# Nanobody substitutions against a Eubacteriales transposase

Target, a transposase from Eubacteriales: MSKKRRTWSAQEKSEIVLEILREDQTLAEISKKYEIAQPVLSRWKADFINNMAAAFDKKGENVEKIRKQHEEEKEVL

Starting nanobody, numbered sequentially rather than by an antibody scheme: QVQLVESGGGLVQAGGSLRLSCAASGRTSSILAMGWFRQAPGKEREFVAAIIPDIGRTYYADSVKGRFTISRDNAKNTVYLQMNSLKPEDTAVYYCAAAALNSDSDDFAFDLYWGQGTQVTVSS

Predicted structure:
Amino acid sequence: MSKKRRTWSAQEKSEIVLEILREDQTLAEISKKYEIAQPVLSRWKADFINNMAAAFDKKGENVEKIRKQHEEEKEVL
Amino acid sequence: QVQLVESGGGLVQAGGSLRLSCAASGRTSSILAMGWFRQAPGKEREFVAAIIPDIGRTYYADSVKGRFTISRDNAKNTVYLQMNSLKPEDTAVYYCAAAALNSDSDDFAFDLYWGQGTQVTVSS
């Protein structure tokens, strides 16, 4: 089959990142499903979290708390 | 493009409970996170709780963990803040916020929208 589209909109990327954050599938399974390299998916996840946190806090304090809480939850798994 | 309407604030005695609601309307499919902030008189706005509605993942400020619960009803585009064991220190205007994806670029850019605020007053 031909490869999936290379140009992903921000909405499509966010949906894929949300699949990653559900932790129902491994990063490798999602990588295979969408034909996207794991380092690219890891980058999208990091960008999503950092940019979301920045939107919540113009002074930086809340951004760090939100980002840290998410990373701690991921490490438990 | 996104409108947020809070409700459920009021006056309650210490130890009591309140449930806040925030209904989103407009371009709600772009909303990726919703949350609650609060501001007491003379203080800076502070984070209380947040949720990613699509997956149900939640985050809390340390000062409210174990007492407050954020939840969602995706069919109604609404998030809730259940506030239990309320203390006078919880007195503030509570603001609902939503982070909406800005689709003008291929990068993750988010616009933040705020509700009007709802007053919560906890008497001793």

All structures and effects on binding described here were computed, not measured.

## CDR3 and its neighbours

The first mutant was S29→I + F108→L + F110→Y. Binder S29 had no steady contact, F108 lay among target K13, S14, V17, W44, D47, F48 and N51, and F110 rested on target F48, N51 and M52. With these substitutions, the binder was predicted to grip the target far worse. It could not be placed reliably, and no one change could be blamed. The starting design remained the incumbent.

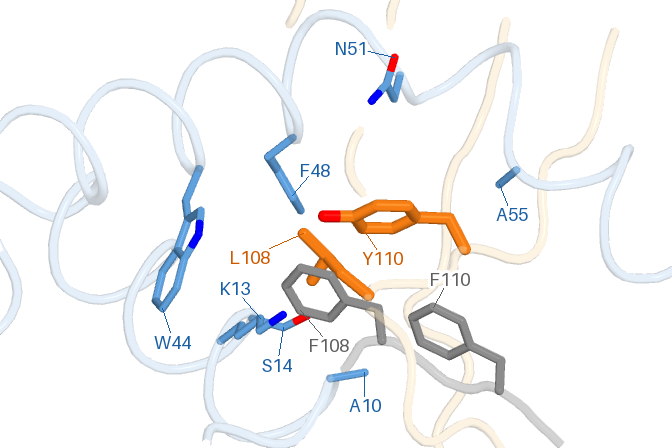
F108→L + F110→Y near target K13, W44, F48 and N51, with old side chains in gray, new ones in orange and target residues in blue. These views use one predicted model apiece and draw its polar contacts as dashes; the description keeps to bonds found in a majority of the models.

S105→F replaced a CDR3 serine that only grazed target A10. The computed effect on binding was positive, and this mutant became the incumbent. The phenylalanine also just brushed A10, so the contacts did not explain the gain.

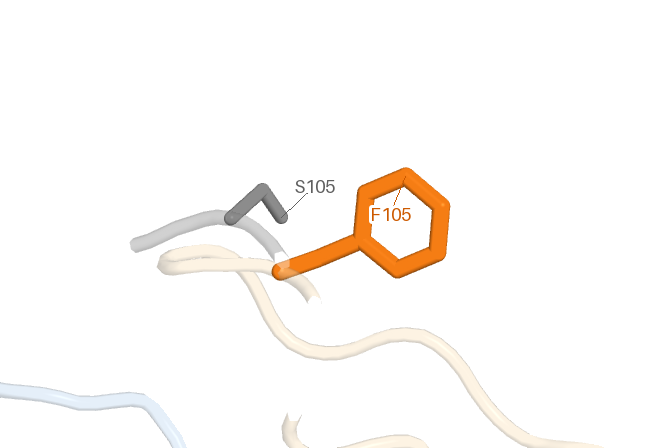
S105→F, with no target residue close enough to be drawn.

In R57→K + A97→R + L112→I, the original CDR2 arginine had hydrogen-bonded to the backbone of target L21 and formed a salt bridge with target E23. In CDR3, A97 had touched target F56, and L112 target A55 and F56. As a variant of the incumbent, this was a weaker predicted binder and was dropped. The pose shifted: K57 held no steady contact, I112 kept only target A55, and R97 bonded to that residue's backbone. R97 still met target F56, now joined by binder A50. A bulky arginine may have displaced the binder, but it was not tested alone.

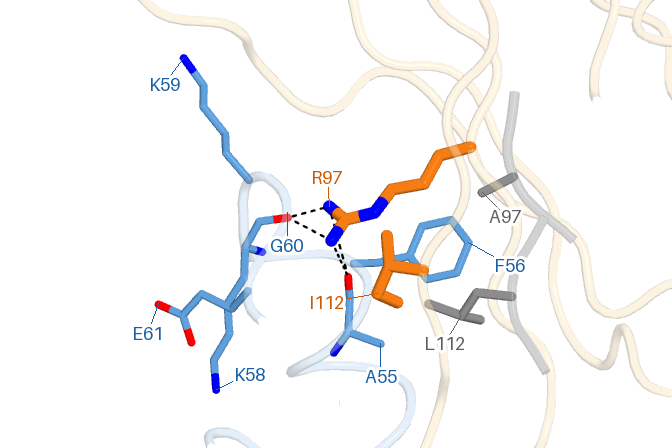
A97→R + L112→I near target A55, F56, K58 and K59.

A98→Q lengthened a CDR3 residue in glancing contact with target F56. In the model, it appeared to leave the nanobody worse at binding, so alanine stayed. No dependable pose emerged, but there may have been too little room for a longer, polar side chain.

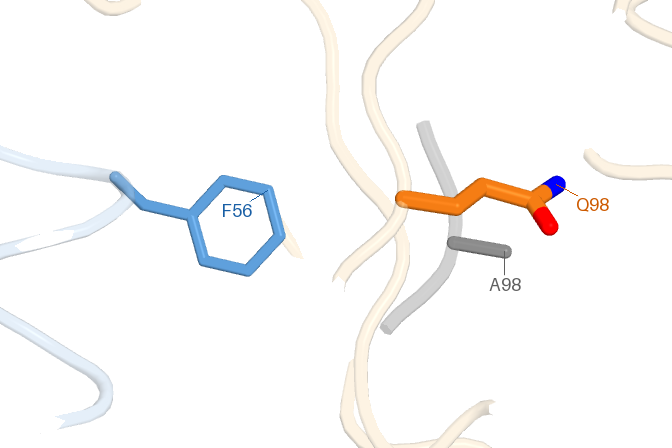
A98→Q beside target F56.

## The loops around target L18 and F48

L32→E + I55→V + L101→V altered all three loops. Binder L32 had leaned on target F48, I55 on target L21 and R22, and L101 on target A10 and Q11. When these went in, predicted affinity fell sharply, and the incumbent stood. The binding arrangement was uncertain. A charge beside target F48 could have been costly, though its effect was inseparable from those of the two shortened side chains.

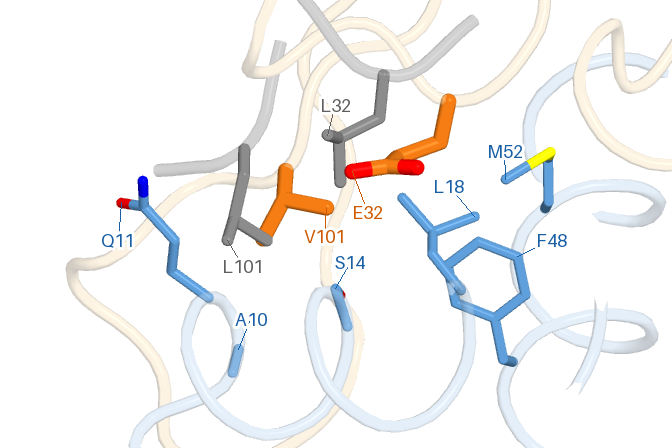
L32→E + L101→V near target A10, Q11, L18 and F48.

Next came D54→E + I55→V + F110→Y. In the incumbent, D54 sat against target L18, I55 against target L21 and R22, and F110 against target F48, N51 and M52. The calculation suggested better binding, and all three substitutions were carried forward. E54 kept target L18 and formed a salt bridge with target R22, a pairing that aspartate had also made in the starting design. V55 touched target L18, L21 and R22. Y110 stayed against target N51 and M52 and hydrogen-bonded to the backbone of target F48. Glutamate's reach and tyrosine's hydroxyl may both have helped, but the credit belonged to the set.

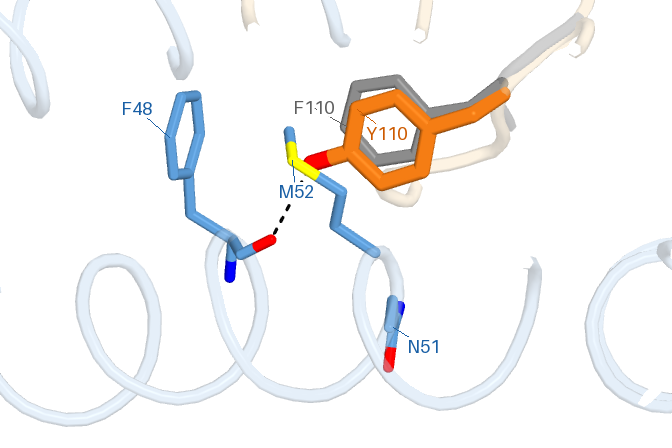
F110→Y near target F48, N51 and M52, with the old binder laid onto the new pose.

## Charged positions in CDR3 and CDR2

D104→G removed a CDR3 side chain that had no lasting contact with the target. With glycine there, the modelled grip was much worse, and aspartate was retained. The mutant had no reliable pose, and no lost contact explained the result. Glycine may have made the loop too flexible to present its other residues.

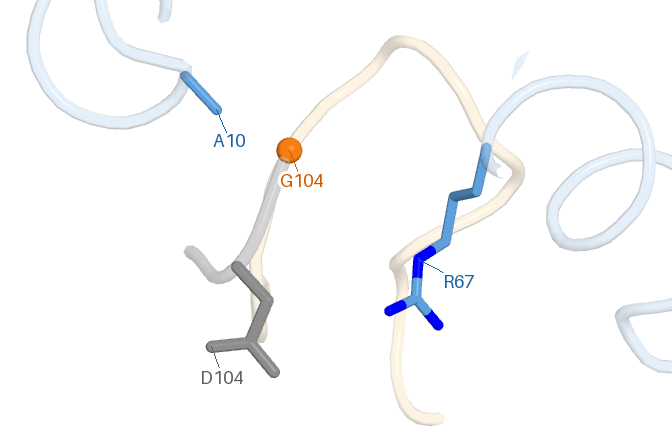
D104→G laid onto the earlier design's pose, near target A10 and R67.

R57→G removed the arginine that linked CDR2 to target E23 and the backbone of target L21. The predicted effect on binding was strongly negative, so arginine stayed. G57 made no steady contact. Beyond those particular bonds, the cost may have come from loosening the loop or from losing a long, positive side chain near an acidic part of the target.

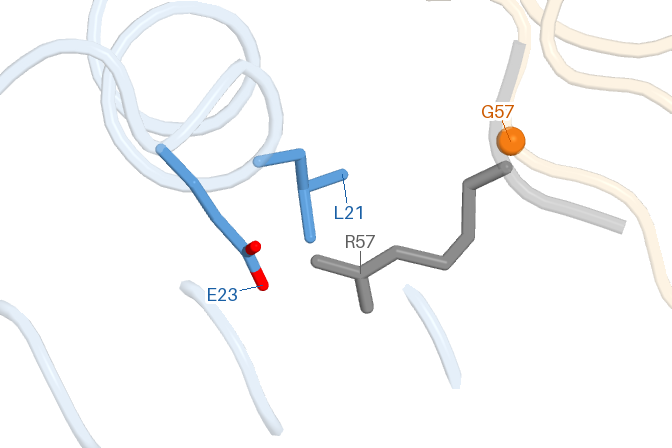
R57→G near target L21 and E23.

## CDR3 along target A10 to S14

Y59→I + F105→T + F108→Q replaced three aromatic residues. Binder Y59 and F105 only skimmed target I49 and A10, respectively, whereas F108 nestled among target K13, S14, V17, W44, D47 and F48. This variant was computed to be a far weaker binder than the incumbent and was discarded. It could not be positioned with confidence. Polar glutamine seemed a poor match for the largely nonpolar pocket around position 108, although the other changes could have contributed.

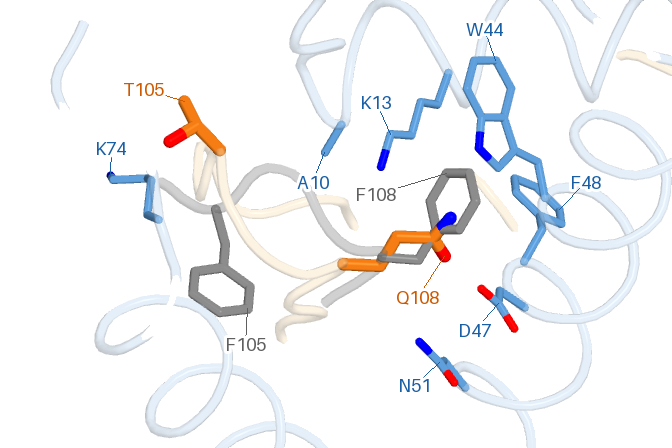
F105→T + F108→Q laid onto the earlier design's pose, near target A10, K13, W44 and F48.

F105→Q changed only the ring at the edge of target A10. The model appeared to leave this mutant worse at binding, and phenylalanine was kept. Q105 still grazed A10, but binder F108 lost its contact with target V17. Position 105 may therefore have acted indirectly, by influencing how the loop seated F108.

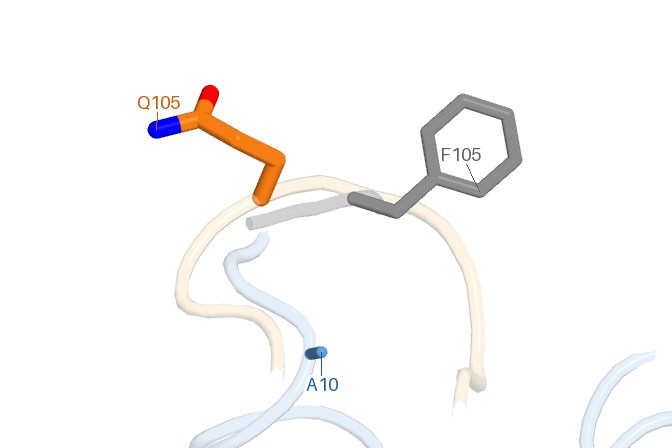
F105→Q near target A10, with the old binder laid onto the new pose.

D106→N + D107→S + L112→M took two negative charges out of CDR3. Both aspartates had engaged target K13, D106 through a backbone hydrogen bond and D107 through a salt bridge, while L112 covered target A55 and F56. With these changes, expected affinity dropped steeply, and none was kept. No trustworthy complex emerged. Lost attraction to the target lysine was plausible, but could not be separated from the methionine's effect.

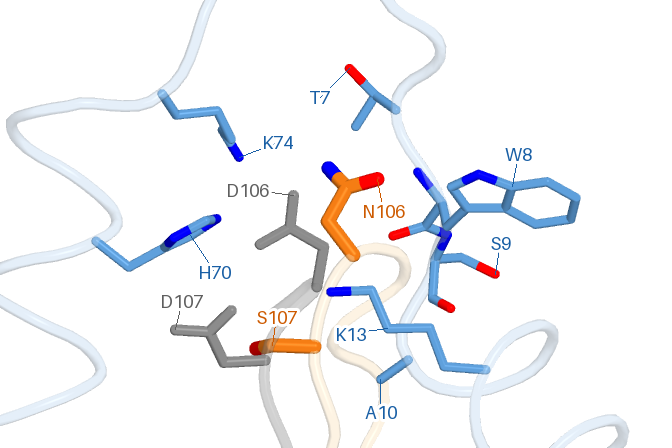
D106→N + D107→S laid onto the earlier design's pose, near target W8, S9, A10 and K13.

L101→Y put a ring in place of the leucine lying on target A10 and Q11. The prediction pointed to much poorer binding, so leucine remained. The pose was unresolved, but a larger, stiffer side chain may not have fitted so close to the target helix.

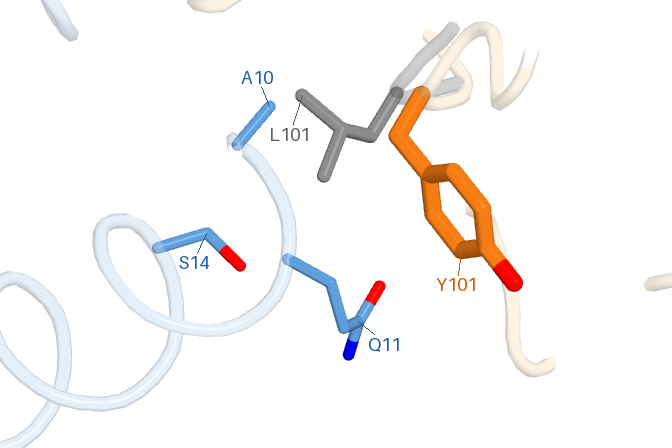
L101→Y laid onto the earlier design's pose, near target A10, Q11 and S14.

## Nonpolar positions in CDR2 and CDR3

V55→Y enlarged the CDR2 residue tucked against target L18, L21 and R22. With tyrosine, the binder was predicted to hold the target far less well, and valine stayed. No clear binding mode was found. Since both isoleucine and valine had been accommodated, the site probably suited a compact aliphatic group.

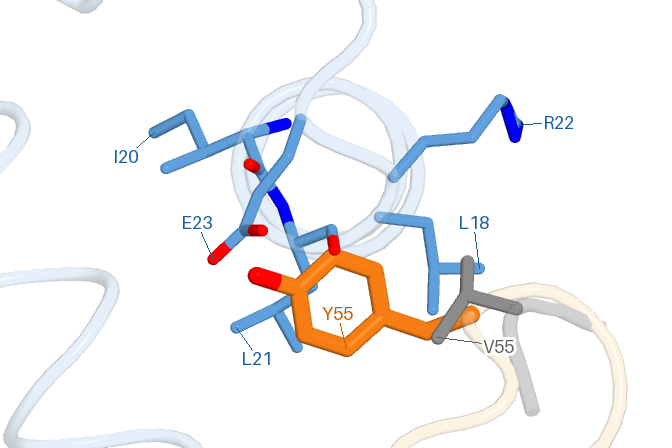
V55→Y laid onto the earlier design's pose, near target L18, L21 and R22.

A109→V changed a residue between binder F108 and Y110 that made no steady target contact. Its modelled effect on binding was positive, making this mutant the incumbent. Valine made no steady contact either, leaving the gain unexplained by the interface. Its branched side chain might have steadied the loop between the two aromatic residues.

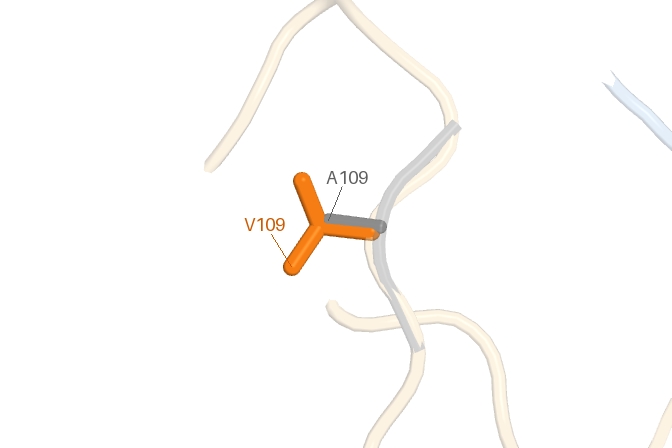
A109→V, with the old binder laid onto the new pose and no target residue close enough to be drawn.

F108→L, now on its own, replaced the ring enclosed by target K13, S14, V17, W44, D47 and F48. Relative to the incumbent, this was a much weaker predicted binder, and it was rejected. Leucine kept target S14, D47 and F48 and the backbone hydrogen bond to target N51. It gained target A10 but lost K13, V17 and W44. Binder framework residue E44 also lost its salt bridge to target K59. The pocket apparently needed the size and flat shape of a ring as well as hydrophobicity.

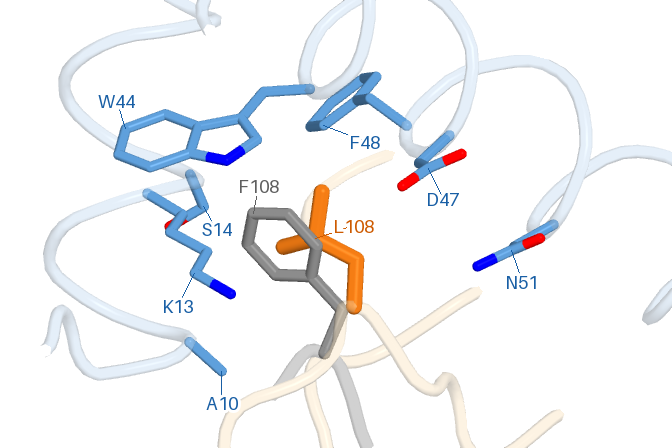
F108→L among target A10, K13, S14, W44, D47, F48 and N51.

## CDR1 and CDR2

In L32→Y + A33→L + I52→M, binder L32 had touched target F48, A33 had touched target M52, and I52 had lightly brushed target L18, L21, F48 and I49. In the model, the combination appeared to leave the nanobody far worse at binding, and it was set aside. Y32 hydrogen-bonded to target Q11 and met target S14, L18 and F48. L33 reached target M52 and F56, and the new methionine lay on target L21, F48 and M52. However, the binder moved, and its F108 lost target V17. The added bulk may have made local contacts at the expense of the overall fit.

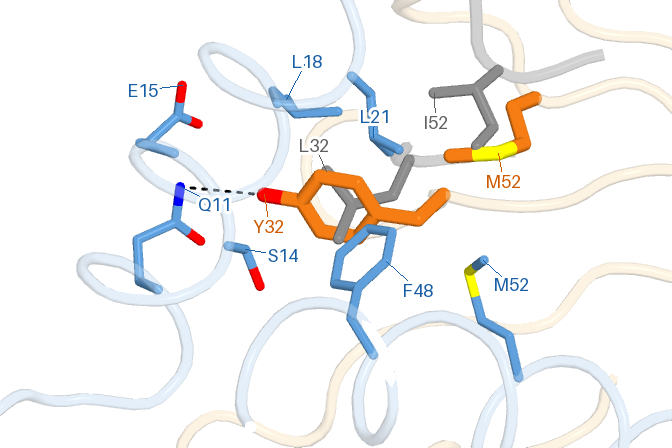
L32→Y + I52→M near target Q11, S14, L18, L21, F48 and M52.

A33→I enlarged just the CDR1 alanine facing target M52. When it was introduced, computed affinity fell, so alanine was retained. Isoleucine touched target F48 as well as M52, but the salt bridge from binder E44 to target K59 disappeared. As both mutants with a larger residue here fared worse, a small one probably allowed better seating.

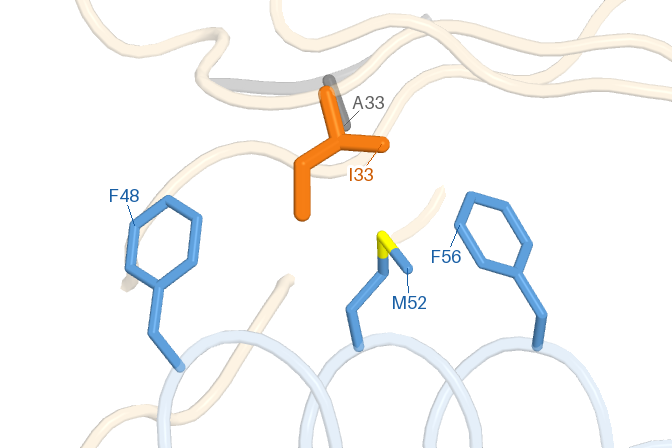
A33→I near target F48, M52 and F56.

R57→K exchanged one positive side chain for another. In the incumbent, the arginine bonded to the backbone of target L21 and formed salt bridges with target E23 and E73, also lying against the latter. The calculation suggested essentially unchanged binding, and the incumbent stayed. Lysine made no steady contact, so arginine's specific bonds seemed dispensable. The contrast with glycine implied that general positive charge, or a less flexible backbone, mattered more.

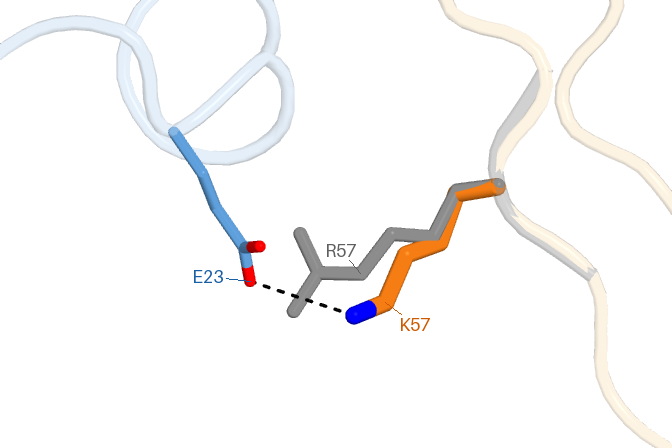
R57→K near target E23, with the old binder laid onto the new pose.

## The whole interface

The best design carried D54→E + I55→V + S105→F + A109→V + F110→Y. It was predicted to bind far better than the starting nanobody, with moderate confidence in the modelled interface.

Final sequence: QVQLVESGGGLVQAGGSLRLSCAASGRTSSILAMGWFRQAPGKEREFVAAIIPEVGRTYYADSVKGRFTISRDNAKNTVYLQMNSLKPEDTAVYYCAAAALNSDFDDFVYDLYWGQGTQVTVSS

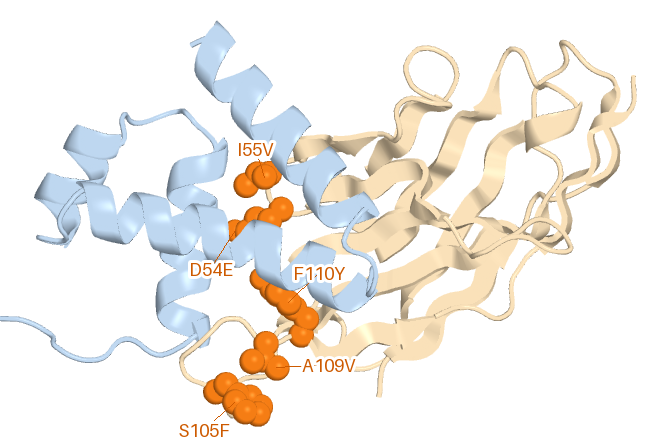
The final complex, with the target in pale blue, the binder in pale orange and side chains that differ from the start as orange spheres.

The predictions favored an interface built around CDR3, with phenylalanine at binder position 108 filling the pocket lined by target V17, W44 and F48. Leucine at 101 was preferred to tyrosine. Phenylalanine at 105 and valine at 109 helped despite little or no direct contact. Glutamate at 54 and valine at 55, near target R22, were favored as a set with tyrosine at 110, which bonded to the backbone of target F48. Position 57 accepted either arginine or lysine.

Around target F48, M52 and F56, the favored binder surface was nonpolar, combining small alanines at 33 and 97 to 99 with L32, L112 and framework F37 and W114. The predictions argued against enlarging positions 33, 55, 98 or 101, shrinking 108, or placing glycine at 57 or 104. Charging position 32 and neutralizing 106 and 107 also looked risky, though these were tested only alongside other changes. Overall, preserving the loops' close fit appeared to count for more than adding contacts.